# Variants of a minibinder against a Leptospira PIN domain protein

The target is a PIN domain protein from Leptospira.

Target sequence: MIVYIDSSVLLSIIFQEESQTQSIEIWKKSKIRVSSILLEAECKISIKRTFLHNKKKLNQTWKENKLTELGKLLDEISLKNIDSTTIDNLDKEDTLSGCRTLDALHLATAMEFQNEIGDELYIFSYDKEFNKVALEMGLKIL

Starting binder sequence: LNGLTLEEYLALAKKKMKERRKRILRMYSNPGGWSSRQAKNAKEIGRRLVEYLDSLDDERIKRVKAQ

Predicted starting complex, target first:
């Protein structure tokens, strides 16, 4: 199983959310994990914001530990840069005009992987709107 | 069967696998296309992806031959 992972999945592990168990289960079943470079940016910003909004409870060591854990997870994911191919794919998909720019860039990147890999790619996300748009453009979801 | 003989099916499957291998290895050989986190290992990851996909097609071929 090859999975395209978004930030909702990584953050479920990092922040120990209810869906953490499912995320770890699917992670172990996947042979190859892929995503966009946006995944790293989104997760880093989320950790930093959580630290800043909770300074009474959280210290610098908490933030450093979460960033270290994130780095270990990201080392097991192939992160594709955004380039002109990403924009070309975005231009071809009218469906992407109905979603947020970061989601559109993720889905354009996922389409790039789908074009090369074929029918073995699955989107793995807990975001209902992200999954809805993925289905509308012909991607498979978990 | 889609109107194909077993030999025609196998020839098409092998052609698809070869073409997919070329695409994936080319994708993973472009160092500018991947984050610096992955660049050192991109070729190895591409080879593992091809091996995995080929193994799935090999299983599919075995099932067709058994029918």
């Amino acid at each position: 199983m090859i999975v395209y992972i978004d930030s909702s999945v990584l953050l479920s592990i990092i922040f120990q959310e209810e869906s953490q168990t499912q995320s770890i289960e699917i992670w172990k079943k996947s042979k190859i994990r892929v995503s966009s470079i946006l995944l790293e940016a989104e997760c880093k910003i989320s950790i930093k914001r959580t630290f800043l909004h909770n300074k009474k409870k959280l210290n610098q060591t908490w933030k450093e530990n979460k960033l270290t854990e994130l780095g270990k997870l990201l080392d097991e994911i192939s992160l594709k840069n955004i380039d002109s191919t990403t924009i070309d794919n975005l231009d071809k998909e009218d469906t992407l005009s109905g979603c947020r720019t970061l989601d559109a860039l993720h889905l354009a990147t996922a389409m790039e992987f789908q074009n090369e890999i074929g029918d073995e790619l699955y989107i793995f996300s807990y975001d209902k709107e992200f999954n809805k748009v993925a289905l509308e453009m012909g991607l498979k979801i978990l | 069967l889609n109107g194909l003989t077993l030999e025609e099916y196998l020839a098409l499957a092998k052609k698809k696998m070869k073409e997919r291998r070329k695409r994936i290895l080319r994708m993973y050989s472009n160092p500018g296309g991947w984050s610096s986190r992955q660049a050192k290992n991109a070729k190895e990851i591409g080879r593992r992806l091809v091996e995995y996909l080929d193994s799935l097609d090999d299983e599919r071929i075995k099932r067709v031959k058994a029918q």

All structures and binding outcomes described here are computational predictions, and none comes from an experiment.

## Gln38→His

Gln38, in the binder's loop, hydrogen-bonds to the backbone of target Leu74 and Ile77 and rests against Ile77 and Ser78. The calculation is essentially indifferent to histidine here, so the starting design remains the parent. His38 keeps these contacts and also touches target Asp75 and Leu79, suggesting that another polar side chain can do the same job.

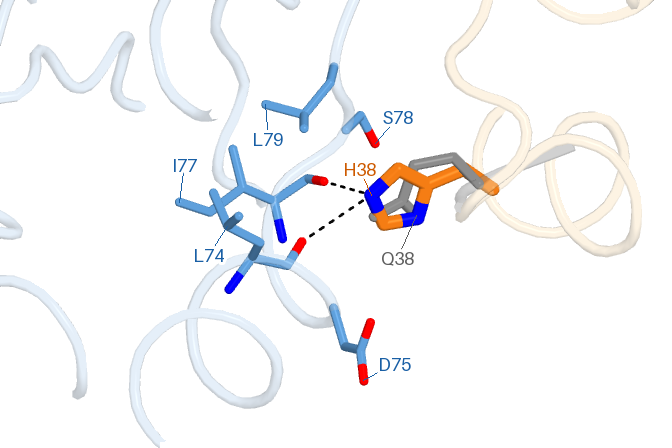
Gln38→His near target Leu74, Ile77 and Ser78, with the old side chain gray, the new one orange and target residues blue. In every panel, a dashed line is a polar contact in that particular model; some don't hold up in repeat predictions, and the text doesn't count them.

## Tyr52→Gln

In the binder's second helix, Tyr52 lies against target Met1, Ile2 and Lys31 and hydrogen-bonds to the Met1 backbone. Its replacement by glutamine is disfavored. The design cannot be placed reliably on the target, but loss of the ring's broad packing surface is a plausible cause.

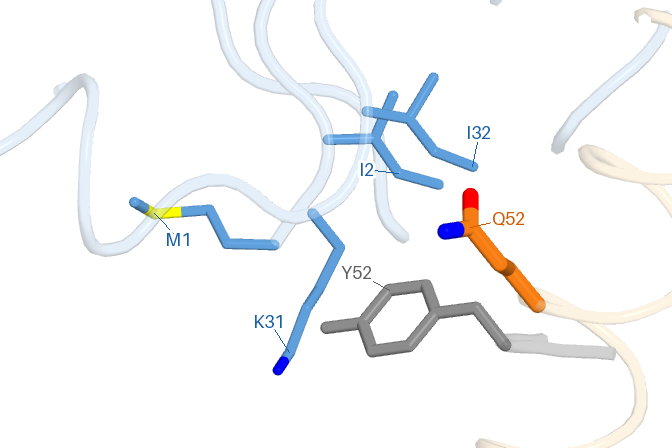
Tyr52→Gln beside target Met1, Ile2, Lys31 and Ile32.

## Trp34→Tyr

Binder loop residue Trp34 contacts target Ser78, Leu79, Lys80 and Phe113, while its backbone hydrogen-bonds to Asn81. The calculation disfavors tyrosine here. The resulting geometry is uncertain, though a smaller ring may cover this patch less completely than the indole.

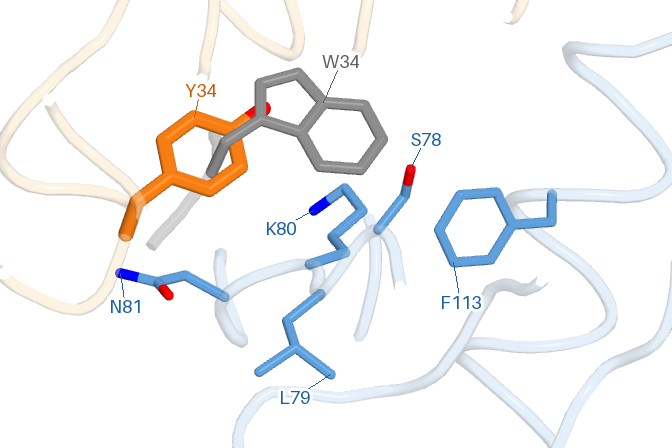
Trp34→Tyr with target Ser78 through Asn81 and Phe113.

## Leu49→Met

Leu49, in the binder's second helix, meets a hydrophobic cluster of target Ile2, Ile32 and Ile117. Methionine is favored, and this design becomes the parent. Met49 touches Ile32 and Ile117, and binder Tyr28 gains a hydrogen bond to target Ser78. A flexible, unbranched chain may fit more easily among the isoleucines, although the contacts alone do not establish this.

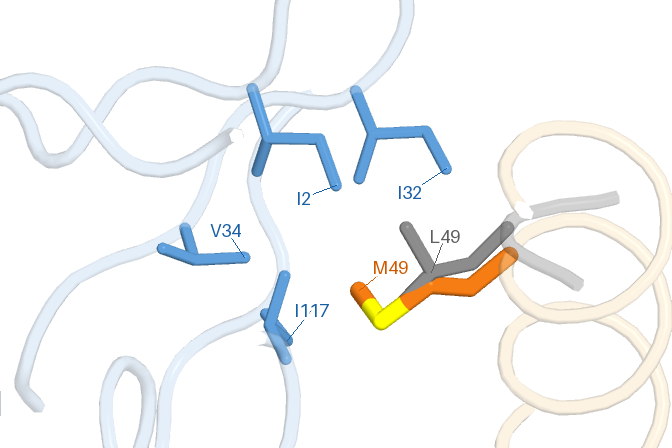
Leu49→Met among target Ile2, Ile32, Val34 and Ile117.

## Gln38→Trp

In the new parent, binder Gln38 hydrogen-bonds to the backbone of target Leu74, Ile77 and Leu79. A design with tryptophan here is disfavored. The indole spreads along target Asp75 through Leu79 but keeps only the hydrogen bond to Ile77, and binder Tyr28 loses its bond to target Ser78. Extra surface apparently does not compensate for lost polar contacts.

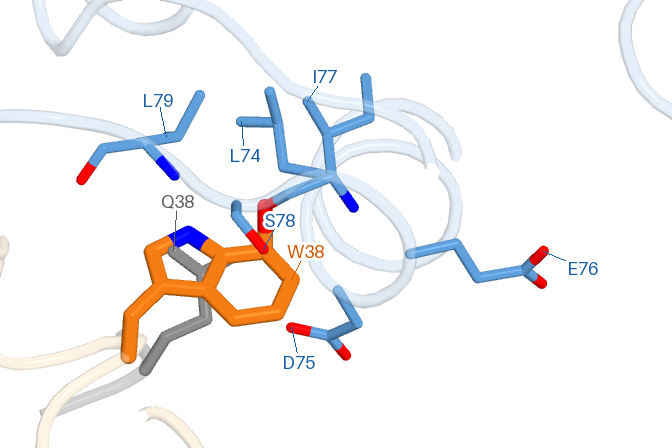
Gln38→Trp along target Leu74 through Leu79.

## Gly33→Leu

Gly33, in the binder's loop, forms a main-chain hydrogen bond with target Asn81. The calculation favors leucine, which is carried forward with Met49. Leu33 preserves that bond and leans against target Lys80, which binder Met27 no longer touches. Leucine may cover the aliphatic part of the lysine, and replacing glycine may also make the loop less flexible.

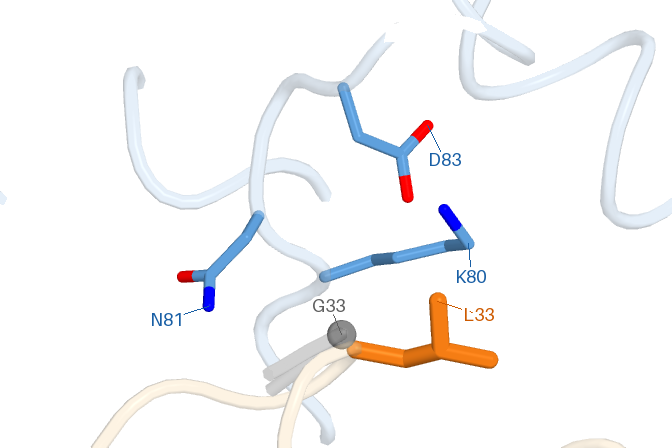
Gly33→Leu near target Lys80, Asn81 and Asp83.

## Tyr52→Gln with Leu33 and Met49

Binder Tyr52 still engages target Met1, Ile2 and Lys31 in this parent. Here glutamine is strongly disfavored. Gln52 reaches only Lys31, so the penalty probably reflects lost packing against Met1 and Ile2, together with the lost hydrogen bond to Met1.

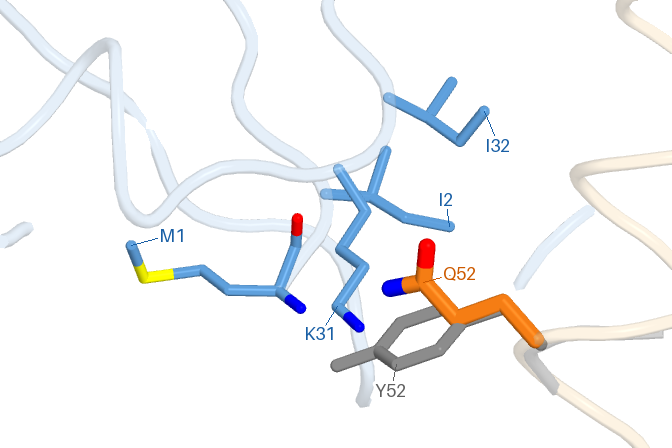
Tyr52→Gln with target Met1, Ile2, Lys31 and Ile32.

## Tyr28→Val

From the binder's first helix, Tyr28 touches and hydrogen-bonds to target Ser78. The calculation strongly disfavors valine and yields no dependable arrangement of the complex. A short, β-branched residue may both leave a gap and suit the helix poorly.

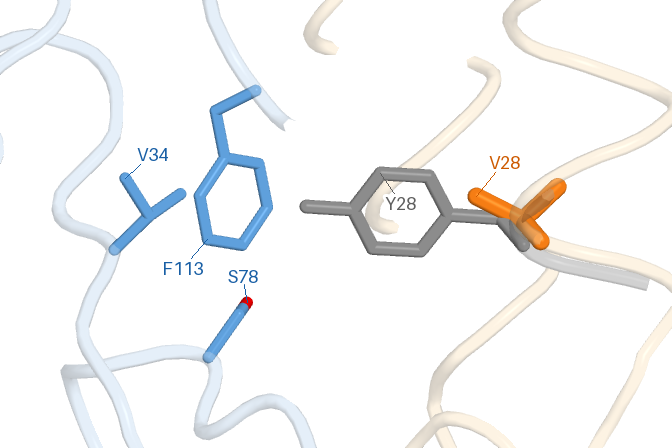
Tyr28→Val near target Val34, Ser78 and Phe113.

## Ser35→Arg

Binder loop residue Ser35 sits against target Ile37 and pairs its backbone with that of Leu79. Arginine is heavily disfavored. Its contacts cannot be assigned with confidence, but a long, charged side chain may not fit where the backbones approach so closely.

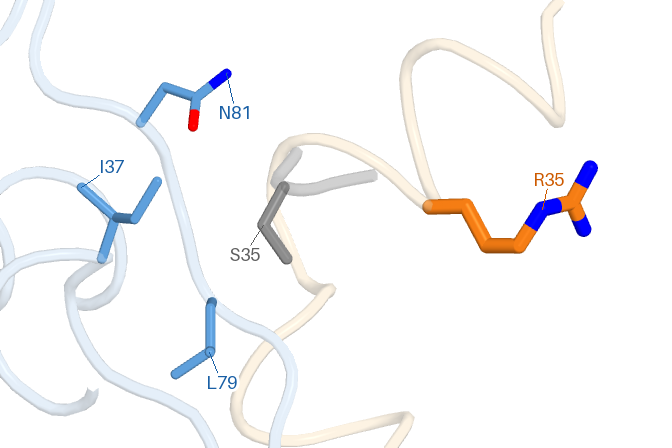
Ser35→Arg laid onto the parent's pose, with target Ile37, Leu79 and Asn81.

## Tyr52→Asp

This design puts aspartate in place of binder Tyr52, whose ring spans target Met1, Ile2 and Lys31. It is disfavored by a wide margin. Asp52 retains only the Lys31 contact, and binder Asp57 now approaches the like-charged target Glu120. As with glutamine, the missing ring is the likely problem, and repulsion may add to it.

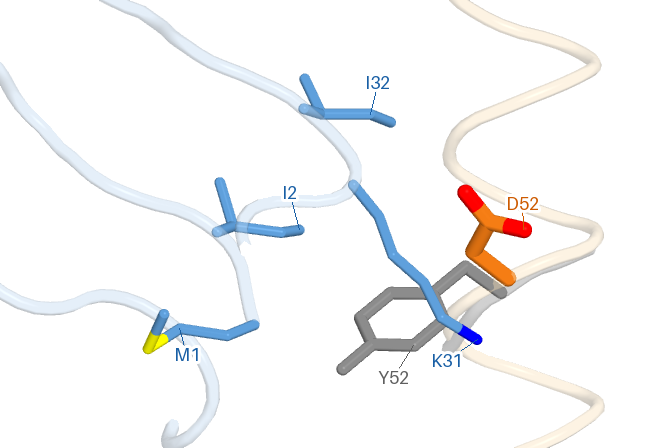
Tyr52→Asp beside target Met1, Ile2, Lys31 and Ile32.

## Leu33→Glu

Binder Leu33 lies against target Lys80 and shares a backbone hydrogen bond with Asn81. Glutamate is disfavored by the calculation. Glu33 keeps the backbone bond and forms a salt bridge with Lys80, but sits near target Asp83 and Glu112, while binder Tyr28 loses contact with target Ser78. Repulsion from the neighboring acids probably outweighs the new ion pair.

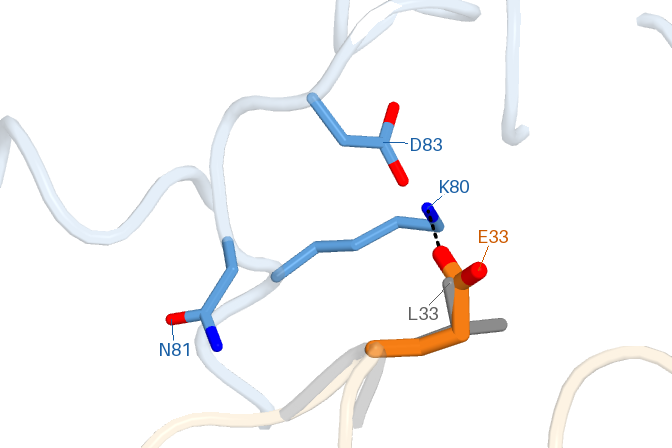
Leu33→Glu near target Lys80, Asn81 and Asp83.

## Gln38→Ser

In the current parent, binder Gln38 touches target Ser78 and hydrogen-bonds to the backbone of Leu74 and Ile77. Serine is favored and joins Leu33 and Met49 in the parent. Ser38 bonds to the backbone of target Ile77 and Leu79, and the backbone of binder Ser35 gains a bond to target Asn81. A small polar side chain may let the loop settle more snugly along the target strand.

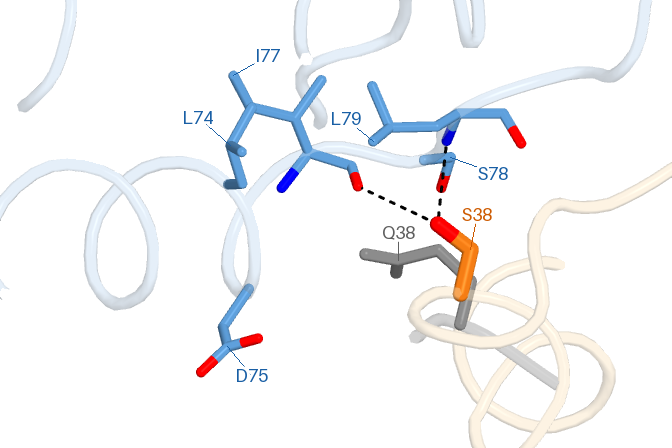
Gln38→Ser with target Leu74, Ile77, Ser78 and Leu79.

## Trp34→Asn

The indole of binder Trp34 covers target Ser78, Leu79, Lys80 and Phe113. The calculation disfavors asparagine in its place. Asn34 keeps only the backbone bond to target Asn81, and binder Ser35 loses its contacts with target Ile37 and Asn81. New packing by binder Ser35 and Ile45, against target Leu79 and Ser78 respectively, seems insufficient to replace the indole.

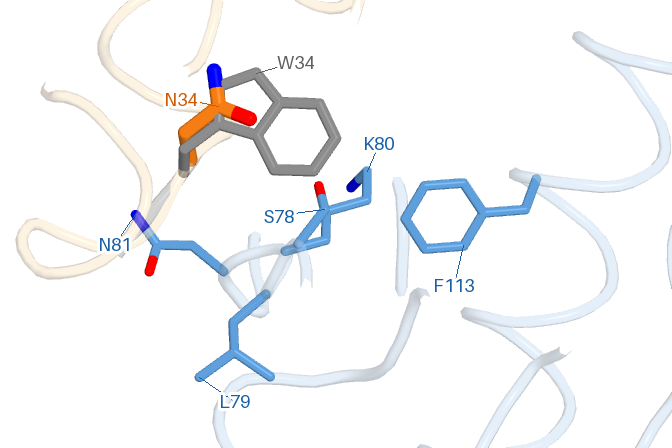
Trp34→Asn beside target Ser78 through Asn81 and Phe113.

## Met49→Ile

In this parent, binder Met49 reaches target Ile2, Ile32 and Ile117. The isoleucine design is disfavored. Ile49 touches only Ile32, suggesting that reach and shape matter here as well as hydrophobicity.

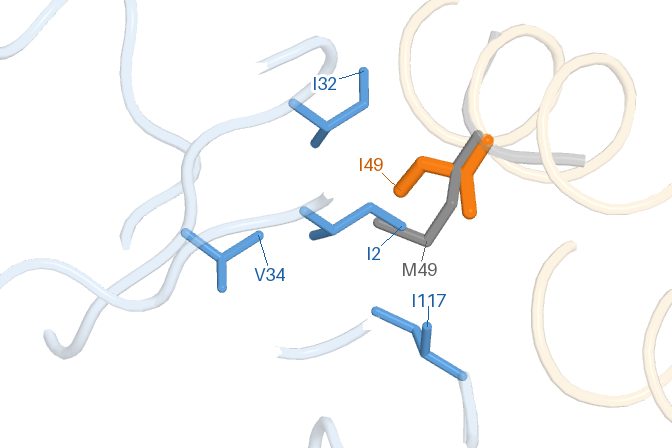
Met49→Ile among target Ile2, Ile32, Val34 and Ile117.

## Tyr28→Ile

Binder Tyr28 now only grazes target Val34, Ser78 and Phe113. Isoleucine is strongly disfavored. Ile28 makes no consistent contact with the target, and binder Met49 loses touch with target Ile2. The tyrosine's faint contacts hardly explain so large a penalty, so its ring may instead support the binder's own shape.

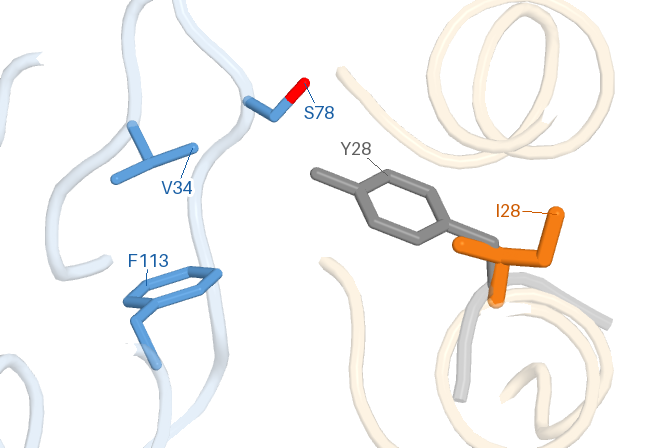
Tyr28→Ile near target Val34, Ser78 and Phe113.

## Trp34→Ser

Serine replaces binder Trp34, which lies across target Ser78 through Lys80 and Phe113. The calculation disfavors this edit heavily. Ser34 retains just the backbone bond to target Asn81. Binder Ile45 gains contact with target Ser78, while binder Arg37 loses its bond to the target Gly71 backbone. So small a side chain probably leaves the patch largely uncovered.

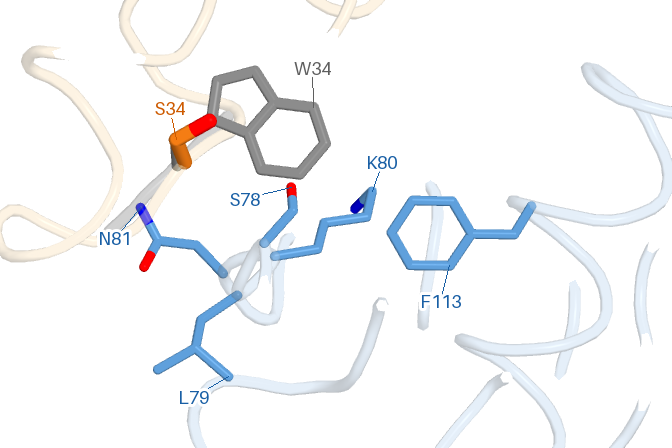
Trp34→Ser with target Ser78 through Asn81 and Phe113.

## Tyr28→Phe

This edit removes the hydroxyl from binder Tyr28, which brushes target Val34, Ser78 and Phe113. The design is favored and becomes the parent. Phe28 lightly touches Ser78 and Phe113, and binder Met27 regains contact with target Lys80. Together with the valine and isoleucine designs, this suggests that the ring is what matters, although the contacts do not clearly explain the gain.

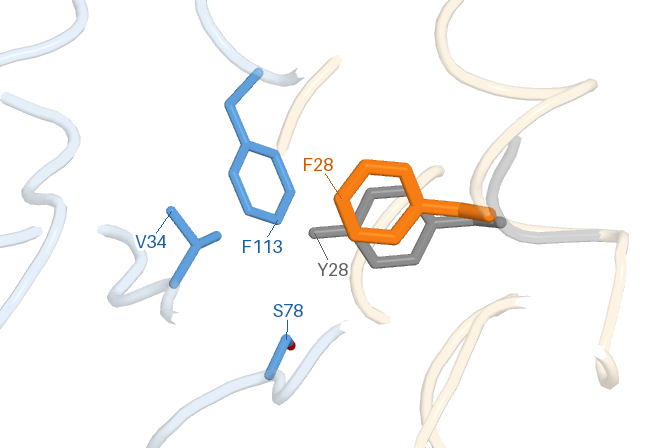
Tyr28→Phe near target Val34, Ser78 and Phe113.

## Ser38→Met

Binder Ser38 hydrogen-bonds to the backbone of target Ile77 and Leu79 and touches Ser78. Methionine is strongly disfavored by the calculation. Met38 keeps only the Ser78 contact, and binder Ser35 loses its contacts with target Ile37 and Asn81. The likely reason is that methionine adds bulk without offering a hydrogen-bond donor to the target backbone.

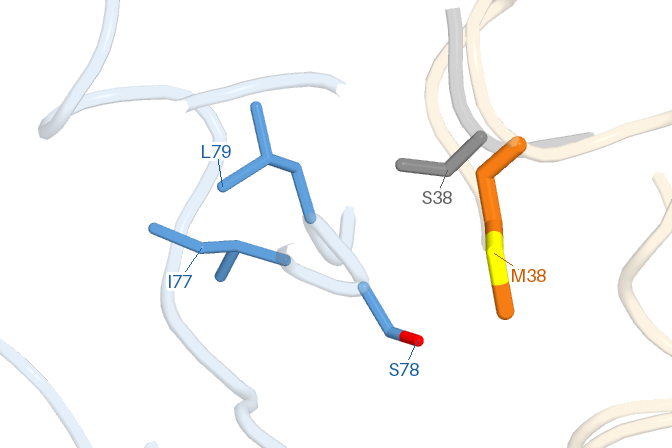
Ser38→Met beside target Ile77, Ser78 and Leu79.

## Tyr28→Phe + Gly33→Leu + Gln38→Ser + Leu49→Met

The best design of the series combines these four edits. The calculation strongly favors it over the starting design, and its interface is predicted with confidence.

Final binder sequence: LNGLTLEEYLALAKKKMKERRKRILRMFSNPGLWSSRSAKNAKEIGRRMVEYLDSLDDERIKRVKAQ

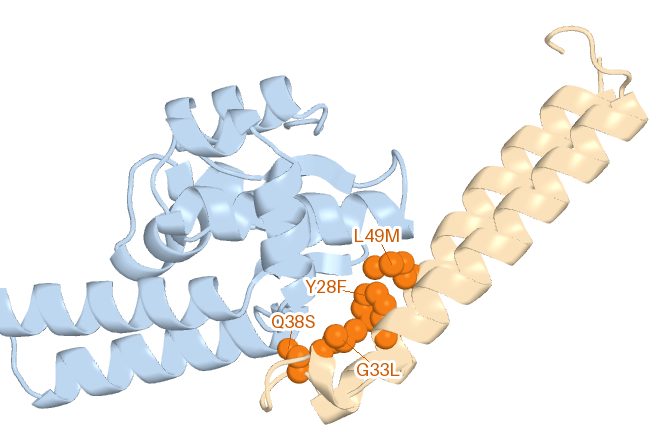
The final complex, with the target pale blue, the binder pale orange and side chains that differ from the start as orange spheres.

The predictions favor a binder whose loop, from Gly32 to Ser35, forms backbone hydrogen bonds with target Leu79 and Asn81. Binder position 34 is best served by tryptophan, and position 38 by a small hydrogen-bond donor. Leucine is preferred at 33, although its Lys80 contact does not persist in the final model.

In the binder's helices, the predictions favor methionine at 49 against target Ile2, Ile32 and Ile117, tyrosine at 52 against target Met1, Ile2 and Lys31, and an aromatic ring, preferably phenylalanine, at 28. Other modelled contacts remain untested by edits: binder Arg23 pairs with target Glu116, binder Arg37 pairs with target Glu40 and Asp75, and binder Met27, Leu53 and Leu56 add packing.

The predictions argue against shrinking binder residues 34 or 52, β-branching at 28 or 49, arginine at 35, and large hydrophobic groups at 38. They also disfavor glutamate at 33, where a salt bridge to target Lys80 comes with acidic neighbors.